# Side-chain edits in a nanobody against a CPCC domain protein

The target is a bacterial cysteine-rich CPCC domain-containing protein.

Target sequence: MKKIALNEYCPCCGYNSFDPEKRLELEICQICYWEDDPLQFNDPKLEYSCNLVSLEQAQKNFDEIGVSFHDMKMYCRKITKEDKRNPAW

Starting nanobody, numbered sequentially along its chain: DVQLVESGGGLVQPGGSLRLSCAASGFTSSINVMGWFRQAPGKEREFIGGIKVRTGTTYYAVSVKGRFTISRDNSKNTLYLQMNSLRPEDTAVYYCAALVVENWEVGELEMYWGQGTLVTVSS

The two are predicted to dock like this:
């Protein structure tokens, strides 16, 4: 699992959904519905914190079905051309 | 370096309340998050809740939400856990933790732990 800078990019989906000044404050990514849990960021294999699935699993889920956890798809907004992905993603 | 010392554990009856304290010392100005974990015998360490030092925002695991409250006294670098409506399944060693962001550019964090304090909920 990649180490990801604490910037505007969501560690699950890589899109610029977070305010850099509010990272690790449990903000929810509008694109993939990942909650910015500091413990799960620190331990990407940790399950059952603010997110039921680990960050590692959430990244796989996003790659496969476009959401961090399958039940949350209806709460996500669609990606548009105005969204930017981390160049290092 | 950050050092954490928990206190306030003990024996309490079901339905009772208990307040845990965690005194932080060392390079405490660098702490980003403080929080509580617990570990019951034969189980993995479980996240309980935390507080973002910068904003005071608290967050809780589902198992304790509504029963436990986290607060922090900034002047004393002391974290508190108020536990209400205690149940036998809350019996565990309770650990204080502090999370320090070591490197924002690569997302490197360091976790510091206290020695733990035992809470027993039994009639």
């Amino acid at each position: 699992m990649k180490k990801i800078a604490l910037n505007e990019y969501c560690p699950c989906c890589g899109y610029n959904s977070f305010d850099p000044e509010k990272r690790l404050e449990l903000e929810i990514c509008q694109i993939c519905y990942w909650e910015d849990d500091p413990l799960q960021f620190n331990d990407p294999k940790l399950e059952y914190s603010c997110n039921l699935v680990s960050l590692e699993q959430a990244q796989k889920n996003f790659d496969e079905i476009g959401v961090s956890f399958h039940d949350m798809k209806m709460y996500c907004r669609k990606i548009t051309k105005e969204d930017k992905r981390n160049p290092a993603w | 370096d950050v050092q954490l010392v928990e206190s306030g554990g003990g024996l309490v009856q079901p339905g009772g309340s208990l307040r845990l304290s965690c005194a932080a010392s060392g390079f405490t100005s660098s702490i980003n998050v403080m929080g509580w974990f617990r570990q019951a015998p034969g189980k993995e360490r479980e996240f309980i809740g935390g507080i973002k030092v910068r904003t005071g925002t608290t967050y809780y695991a589902v198992s304790v939400k509504g029963r436990f409250t986290i607060s922090r006294d900034n002047s004393k670098n002391t974290l508190y856990l108020q536990m209400n409506s205690l149940r036998p399944e809350d019996t565990a060693v309770y650990y204080c933790a502090a999370l320090v962001v070591e490197n924002w550019e690569v997302g490197e964090l360091e976790m510091y732990w206290g020695q733990g304090t035992l809470v027993t909920v039994s009639s």

All structures and effects on binding described here are computed predictions, not laboratory measurements.

1. The edit Y59→D, in the binder's CDR2, is predicted to impair binding. The tyrosine rests against target L26 and C50, whereas the aspartate mutant has no reliably placed complex. A short, charged side chain is probably a poor cover for this nonpolar patch. The starting design remains the best design so far.

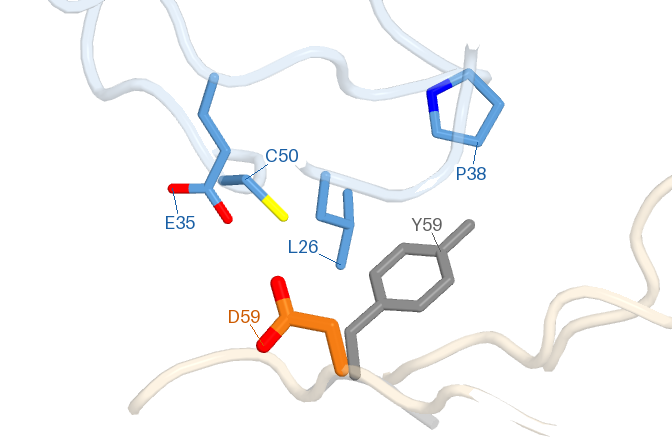
Y59→D laid onto the earlier pose near target L26, E35, P38 and C50, with the old side chain gray, the new one orange and target residues blue. Throughout, dashed lines are the polar contacts of just the one model drawn; only those that persist from model to model count as bonds in the text.

2. With E110→D in CDR3, the modelled interaction is essentially unchanged. Neither acid makes a lasting contact with the target, so shortening the side chain while keeping its charge seems to disturb little. The edit is not carried forward.

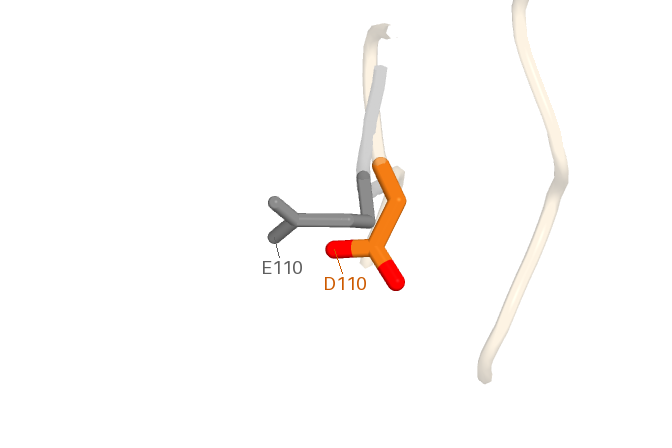
E110→D, with no target residue near enough to draw.

3. The CDR3 mutant L109→N is a poorer predicted binder. Leucine lies against F41 and N42 on a target helix, and with asparagine the binding position becomes uncertain. The two side chains are similar in size, which suggests that leucine's nonpolar surface matters here. L109 stays.

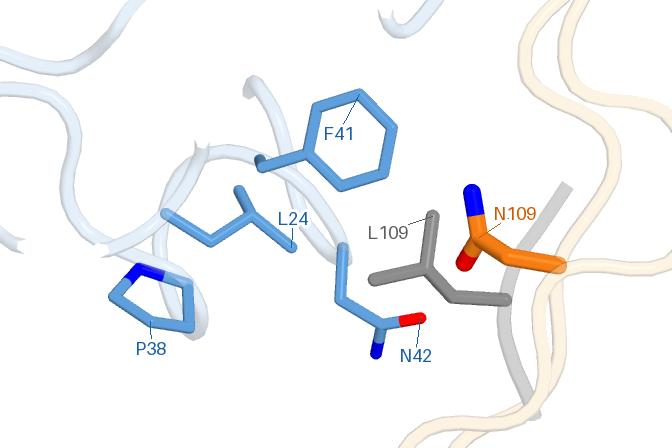
L109→N beside target L24, P38, F41 and N42.

4. Back in CDR2, Y59→V makes the modelled interaction weaker. No dependable complex emerges. Valine is nonpolar, which ought to suit target L26 and C50, but it may be too short to span the surface that the tyrosine ring covers. Tyrosine is retained.

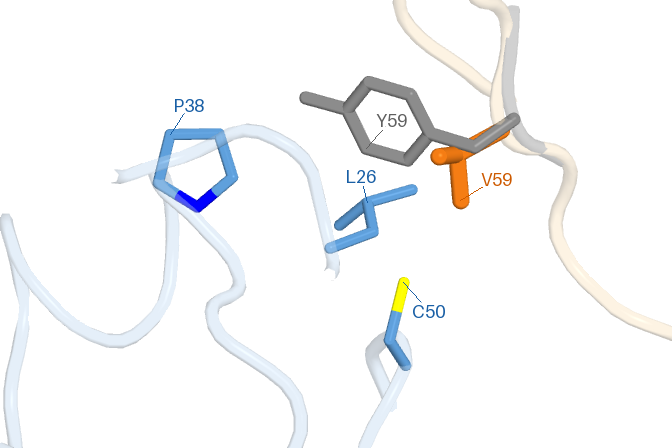
Y59→V laid onto the earlier pose, with target L26, P38 and C50.

5. The mutant Y59→L is inferior by the score. Leucine reaches farther than valine, yet it too leaves the binder without a clear placement, and it is set aside. Hydrophobicity alone appears insufficient next to target L26 and C50.

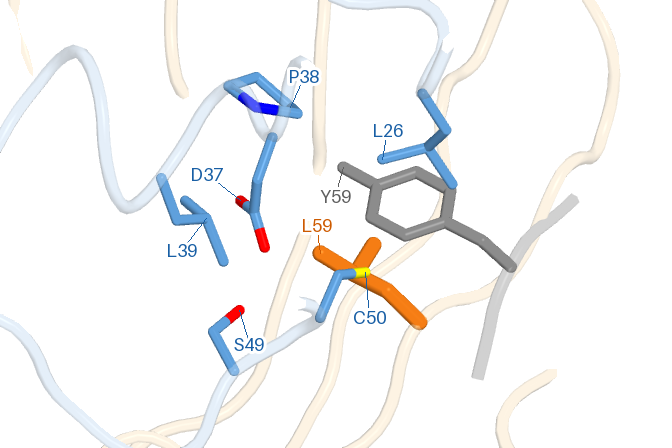
Y59→L among target L26, D37, P38, L39, S49 and C50.

6. Y59→F is predicted to leave binding about the same. Phenylalanine keeps the contact with target L26 and exchanges C50 for E25 and P38. Set beside aspartate, valine and leucine, this suggests that the flat aromatic ring is the important feature, with the hydroxyl dispensable in this design. With no gain, Y59 stays.

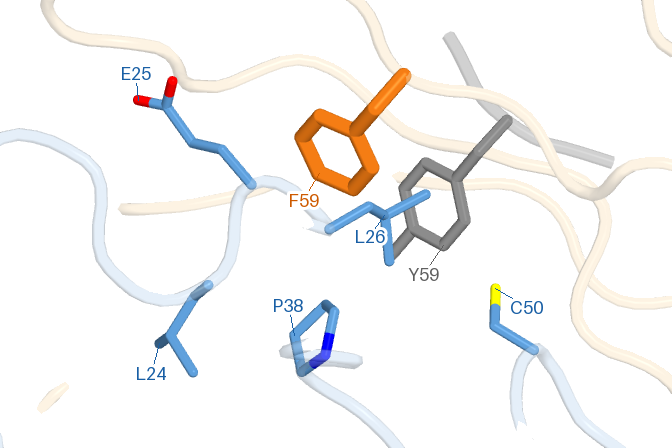
Y59→F near target L24, E25, L26, P38 and C50.

7. In CDR3, G107→L gives a far poorer predicted binder. Glycine only grazes target K3 through L6 and F41, and the leucine mutant cannot be placed with confidence. Adding a side chain might crowd the loop or change its backbone shape, but such faint contacts do not settle the cause. The edit is dropped.

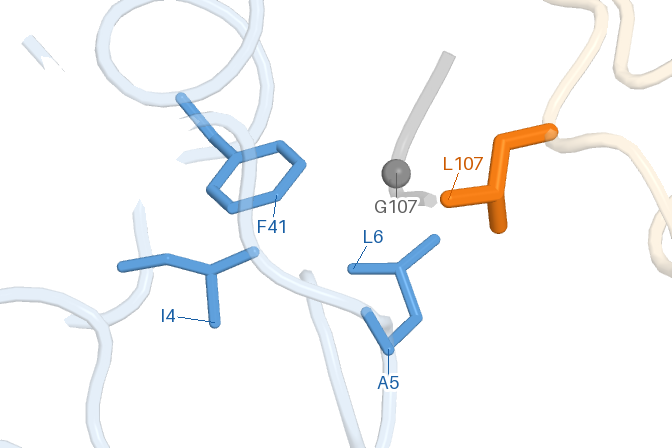
G107→L laid onto the earlier pose, with target I4, A5, L6 and F41.

8. The modelled interaction gets much weaker with L99→K, near the start of CDR3. Leucine sits against P38 and N42 of the target helix, while lysine yields no trustworthy complex. A likely reason is that lysine brings a charge to a spot where neither of those partners can balance it. L99 is kept.

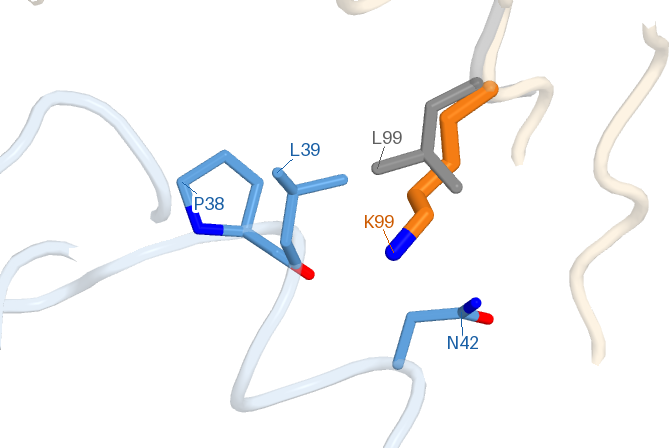
L99→K laid onto the earlier pose, with target P38, L39 and N42.

9. R54→K, in CDR2, is predicted to improve binding greatly. Arginine forms a salt bridge with target E25, whereas lysine simply lies against that residue. Elsewhere, binder V33 meets target L39, binder K52 meets target P38, and binder Y59 hydrogen-bonds to target D37, although binder V101 leaves target L6. The local change hardly explains the gain, but the slimmer lysine may let its neighbours settle more closely. This mutant becomes the best design so far.

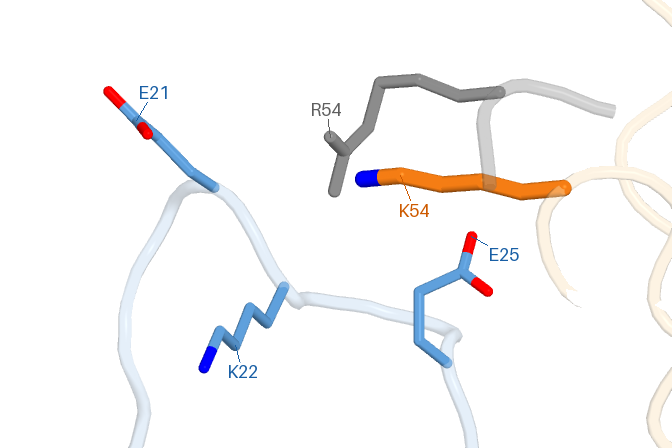
R54→K near target E21, K22 and E25.

10. Made on that new design, L109→I is far inferior by the score. Isoleucine still touches target N42 but loses F41. Binder K52 also gives up its hydrogen bond to the target L24 backbone and its contacts with L26 and P38, while binder V101 regains target L6. Moving the side chain's branch toward the backbone apparently spoils the fit, with effects reaching CDR2. Leucine stays.

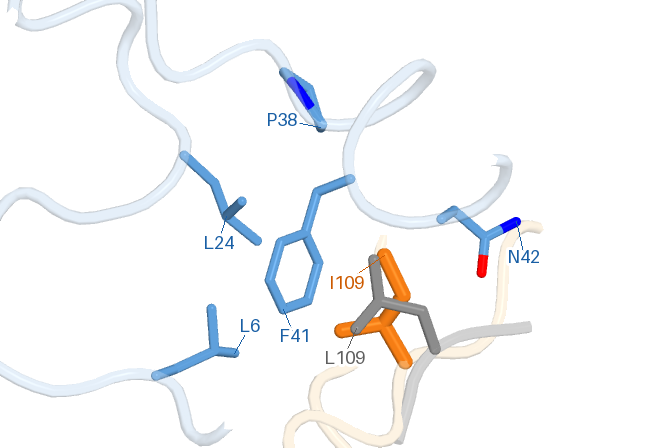
L109→I with target L6, L24, P38, F41 and N42.

11. The CDR3 edit E108→G is predicted to impair binding severely. Glutamate lies alongside target K3, and with glycine no reliable arrangement is found. The edit removes both that contact and a negative charge near a lysine, and it may also loosen the loop. It is not kept.

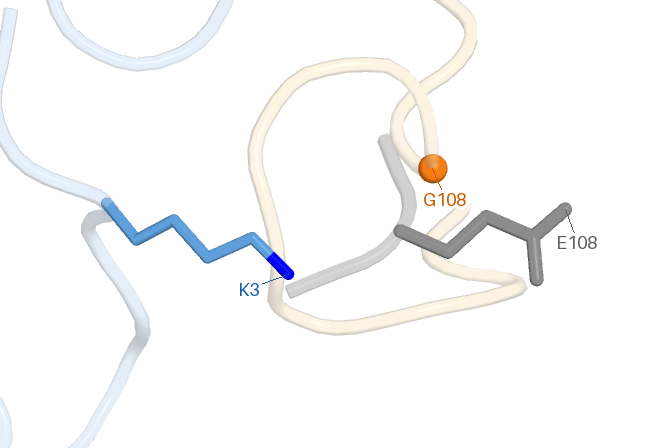
E108→G next to target K3.

12. M111→L, toward the end of CDR3, makes the modelled interaction much weaker. Methionine contacts L39 of the target helix, whereas the mutant's position on the target is uncertain. Both side chains are nonpolar, so shape is the likelier issue: flexible, unbranched methionine may fit where a forked leucine cannot. M111 remains.

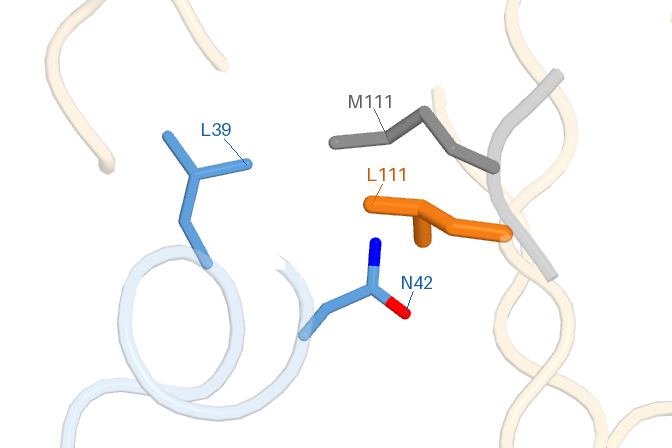
M111→L beside target L39 and N42.

13. The CDR2 mutant K52→I is a better predicted binder. Lysine's salt bridge to target E25 and hydrogen bond to the L24 backbone disappear, but isoleucine preserves the packing against E25, L26 and P38. Binder K54 now makes the salt bridge to target E25 and hydrogen-bonds to the backbone of E21. Binder W104 shifts from target R23 to L24, and binder V33 loses target L39. Plausibly, a nonpolar residue suits the surface of target L26 and P38, while the neighbouring lysine satisfies the charge. This is now the best design so far.

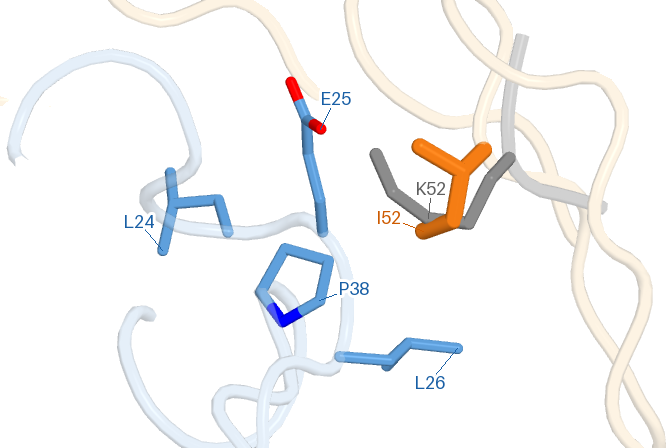
K52→I against target L24, E25, L26 and P38.

14. Together, K54→S in CDR2 and V106→D in CDR3 leave the modelled interaction about as strong as before. Serine replaces lysine's links to target E21 and E25 with a hydrogen bond to E25. Aspartate, like valine, only brushes target I4 and A5, now along with K3, and binder V33 recovers target L39. The salt bridge thus seems replaceable, although one edit could be offsetting the other. Neither is carried forward.

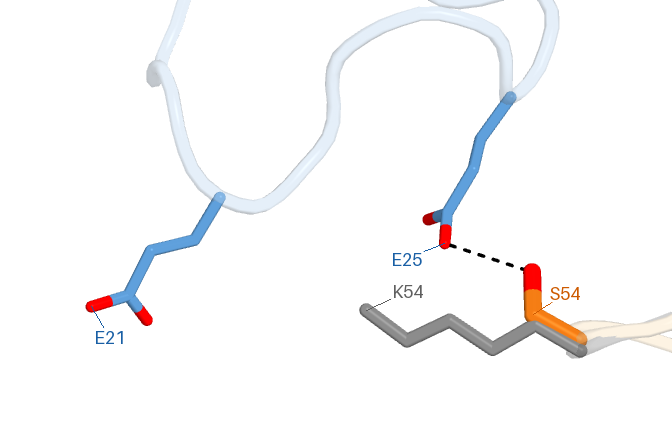
K54→S near target E21 and E25.

15. V101→I, in CDR3, is level with the best design so far by the score. In this comparison both side chains touch target L6. The longer isoleucine also reaches target L24, but binder W104 loses its own contact there, so the edit may merely pass a contact between neighbours. Valine stays.

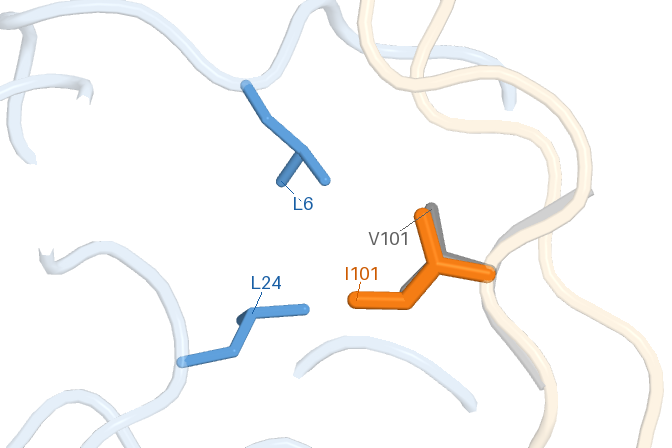
V101→I with target L6 and L24.

16. Combining Y59→W in CDR2 with G107→I in CDR3 gives a comparable predicted binder. Tryptophan keeps tyrosine's partners and adds target P38, L39 and a hydrogen bond to S49. Isoleucine lies along target I4, A5 and L6 and pairs its backbone with that of I4. Binder V33 also gains target L39. In exchange, binder K54 loses its hydrogen bond to target E21, and binder W104 loses its backbone bond to target L6 and its contact with L24. Gains and losses may cancel, and neither edit can be judged alone. The pair is not adopted.

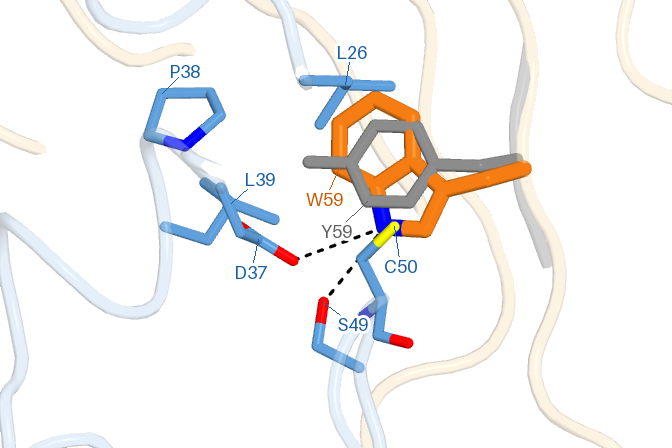
Y59→W among target L26, D37, P38, L39, S49 and C50.

17. With W104→R and G107→W, both in CDR3, the modelled interaction gets stronger. W104 touches target L6 and L24 and bonds to the L6 backbone, whereas R104 has no persistent partner. The new W107 covers target I4 and L6 and forms a backbone hydrogen bond with I4. Binder V33, V101 and E108 gain target L39, L24 and M1, respectively. The loop's aromatic anchor seems to move toward the target's N-terminus, though neither edit can take the credit alone. Position 107 can evidently hold a large residue in this setting, so size alone is unlikely to explain the earlier leucine result. Both edits enter the best design so far.

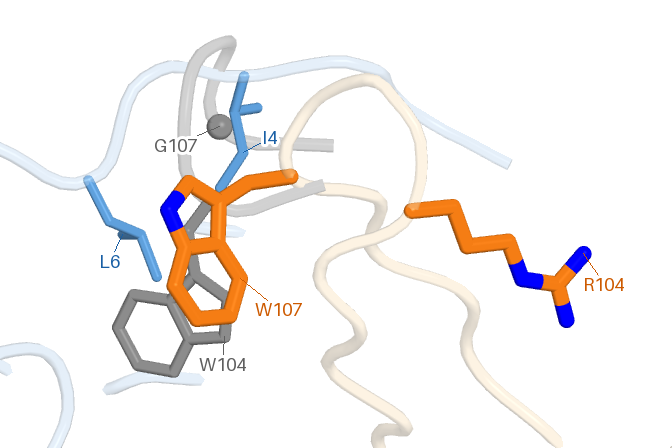
G107→W and W104→R near target I4 and L6, with the old binder laid onto the new pose.

18. The edit L109→V produces a much poorer predicted binder. Valine keeps the backbone hydrogen bond that leucine now makes with target K2, but loses the packing against I4, F41 and N42. Binder W107 picks up target L24 and F41, and binder V106 bonds to the target I4 backbone, while binder F37, I52 and V101 lose target L46, E25 and L24, respectively. Taken with asparagine and isoleucine, this points to a need for leucine's particular reach and nonpolar shape. The edit is discarded.

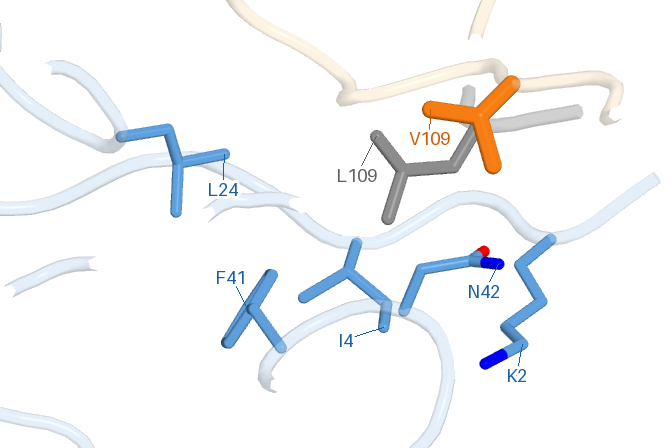
L109→V with target K2, I4, L24, F41 and N42.

19. L99→H is predicted to impair binding sharply. Histidine holds on to target N42 but loses P38, and binder V101, W107 and L109 lose packing against target L24, I4 and N42, respectively. As with lysine, a more polar side chain appears to sit badly on the helix, here unsettling other parts of CDR3. Leucine is retained.

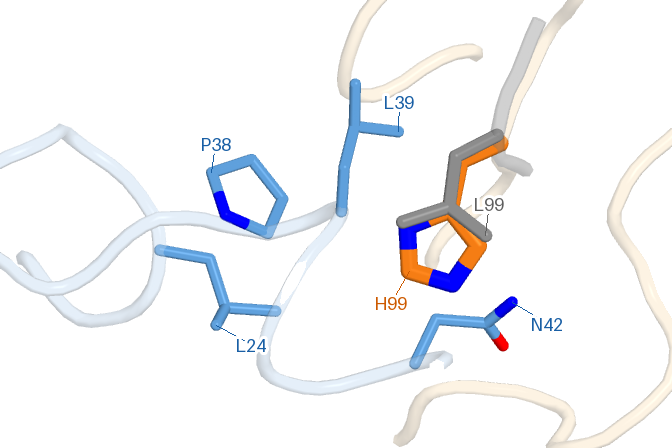
L99→H near target L24, P38, L39 and N42.

The best design overall is mutant 17, which carries K52→I, R54→K, W104→R and G107→W. It is a far better predicted binder than the starting nanobody, and its interface is modelled with confidence.

Final sequence: DVQLVESGGGLVQPGGSLRLSCAASGFTSSINVMGWFRQAPGKEREFIGGIIVKTGTTYYAVSVKGRFTISRDNSKNTLYLQMNSLRPEDTAVYYCAALVVENREVWELEMYWGQGTLVTVSS

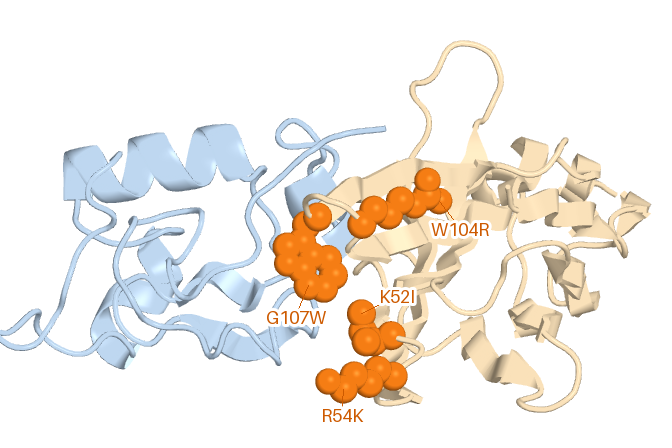
The whole final complex, with the target pale blue, the binder pale orange and side chains that differ from the start as orange spheres.

Against this target, the predictions favor closely fitted nonpolar side chains around the helix bearing P38, L39, F41 and N42. Binder L99, L109 and M111 supply them, supported by V33 and the framework residues F37 and F47. In CDR2 they favor an aromatic ring at 59 beside target L26, isoleucine over lysine at 52, and lysine over arginine at 54 next to target E25. Along the target's N-terminal stretch, they favor tryptophan at 107 together with arginine at 104, an arrangement in which binder W107 and L109 form backbone hydrogen bonds with target I4 and K2.

The predictions argue against polar or charged residues at binder position 99, nonaromatic residues at 59, glycine at 108, and leucine as a lone edit at 107 of the starting loop. They also disfavor asparagine, isoleucine or valine at 109 and leucine at 111, suggesting that the target helix needs the right side-chain shape as well as a nonpolar surface.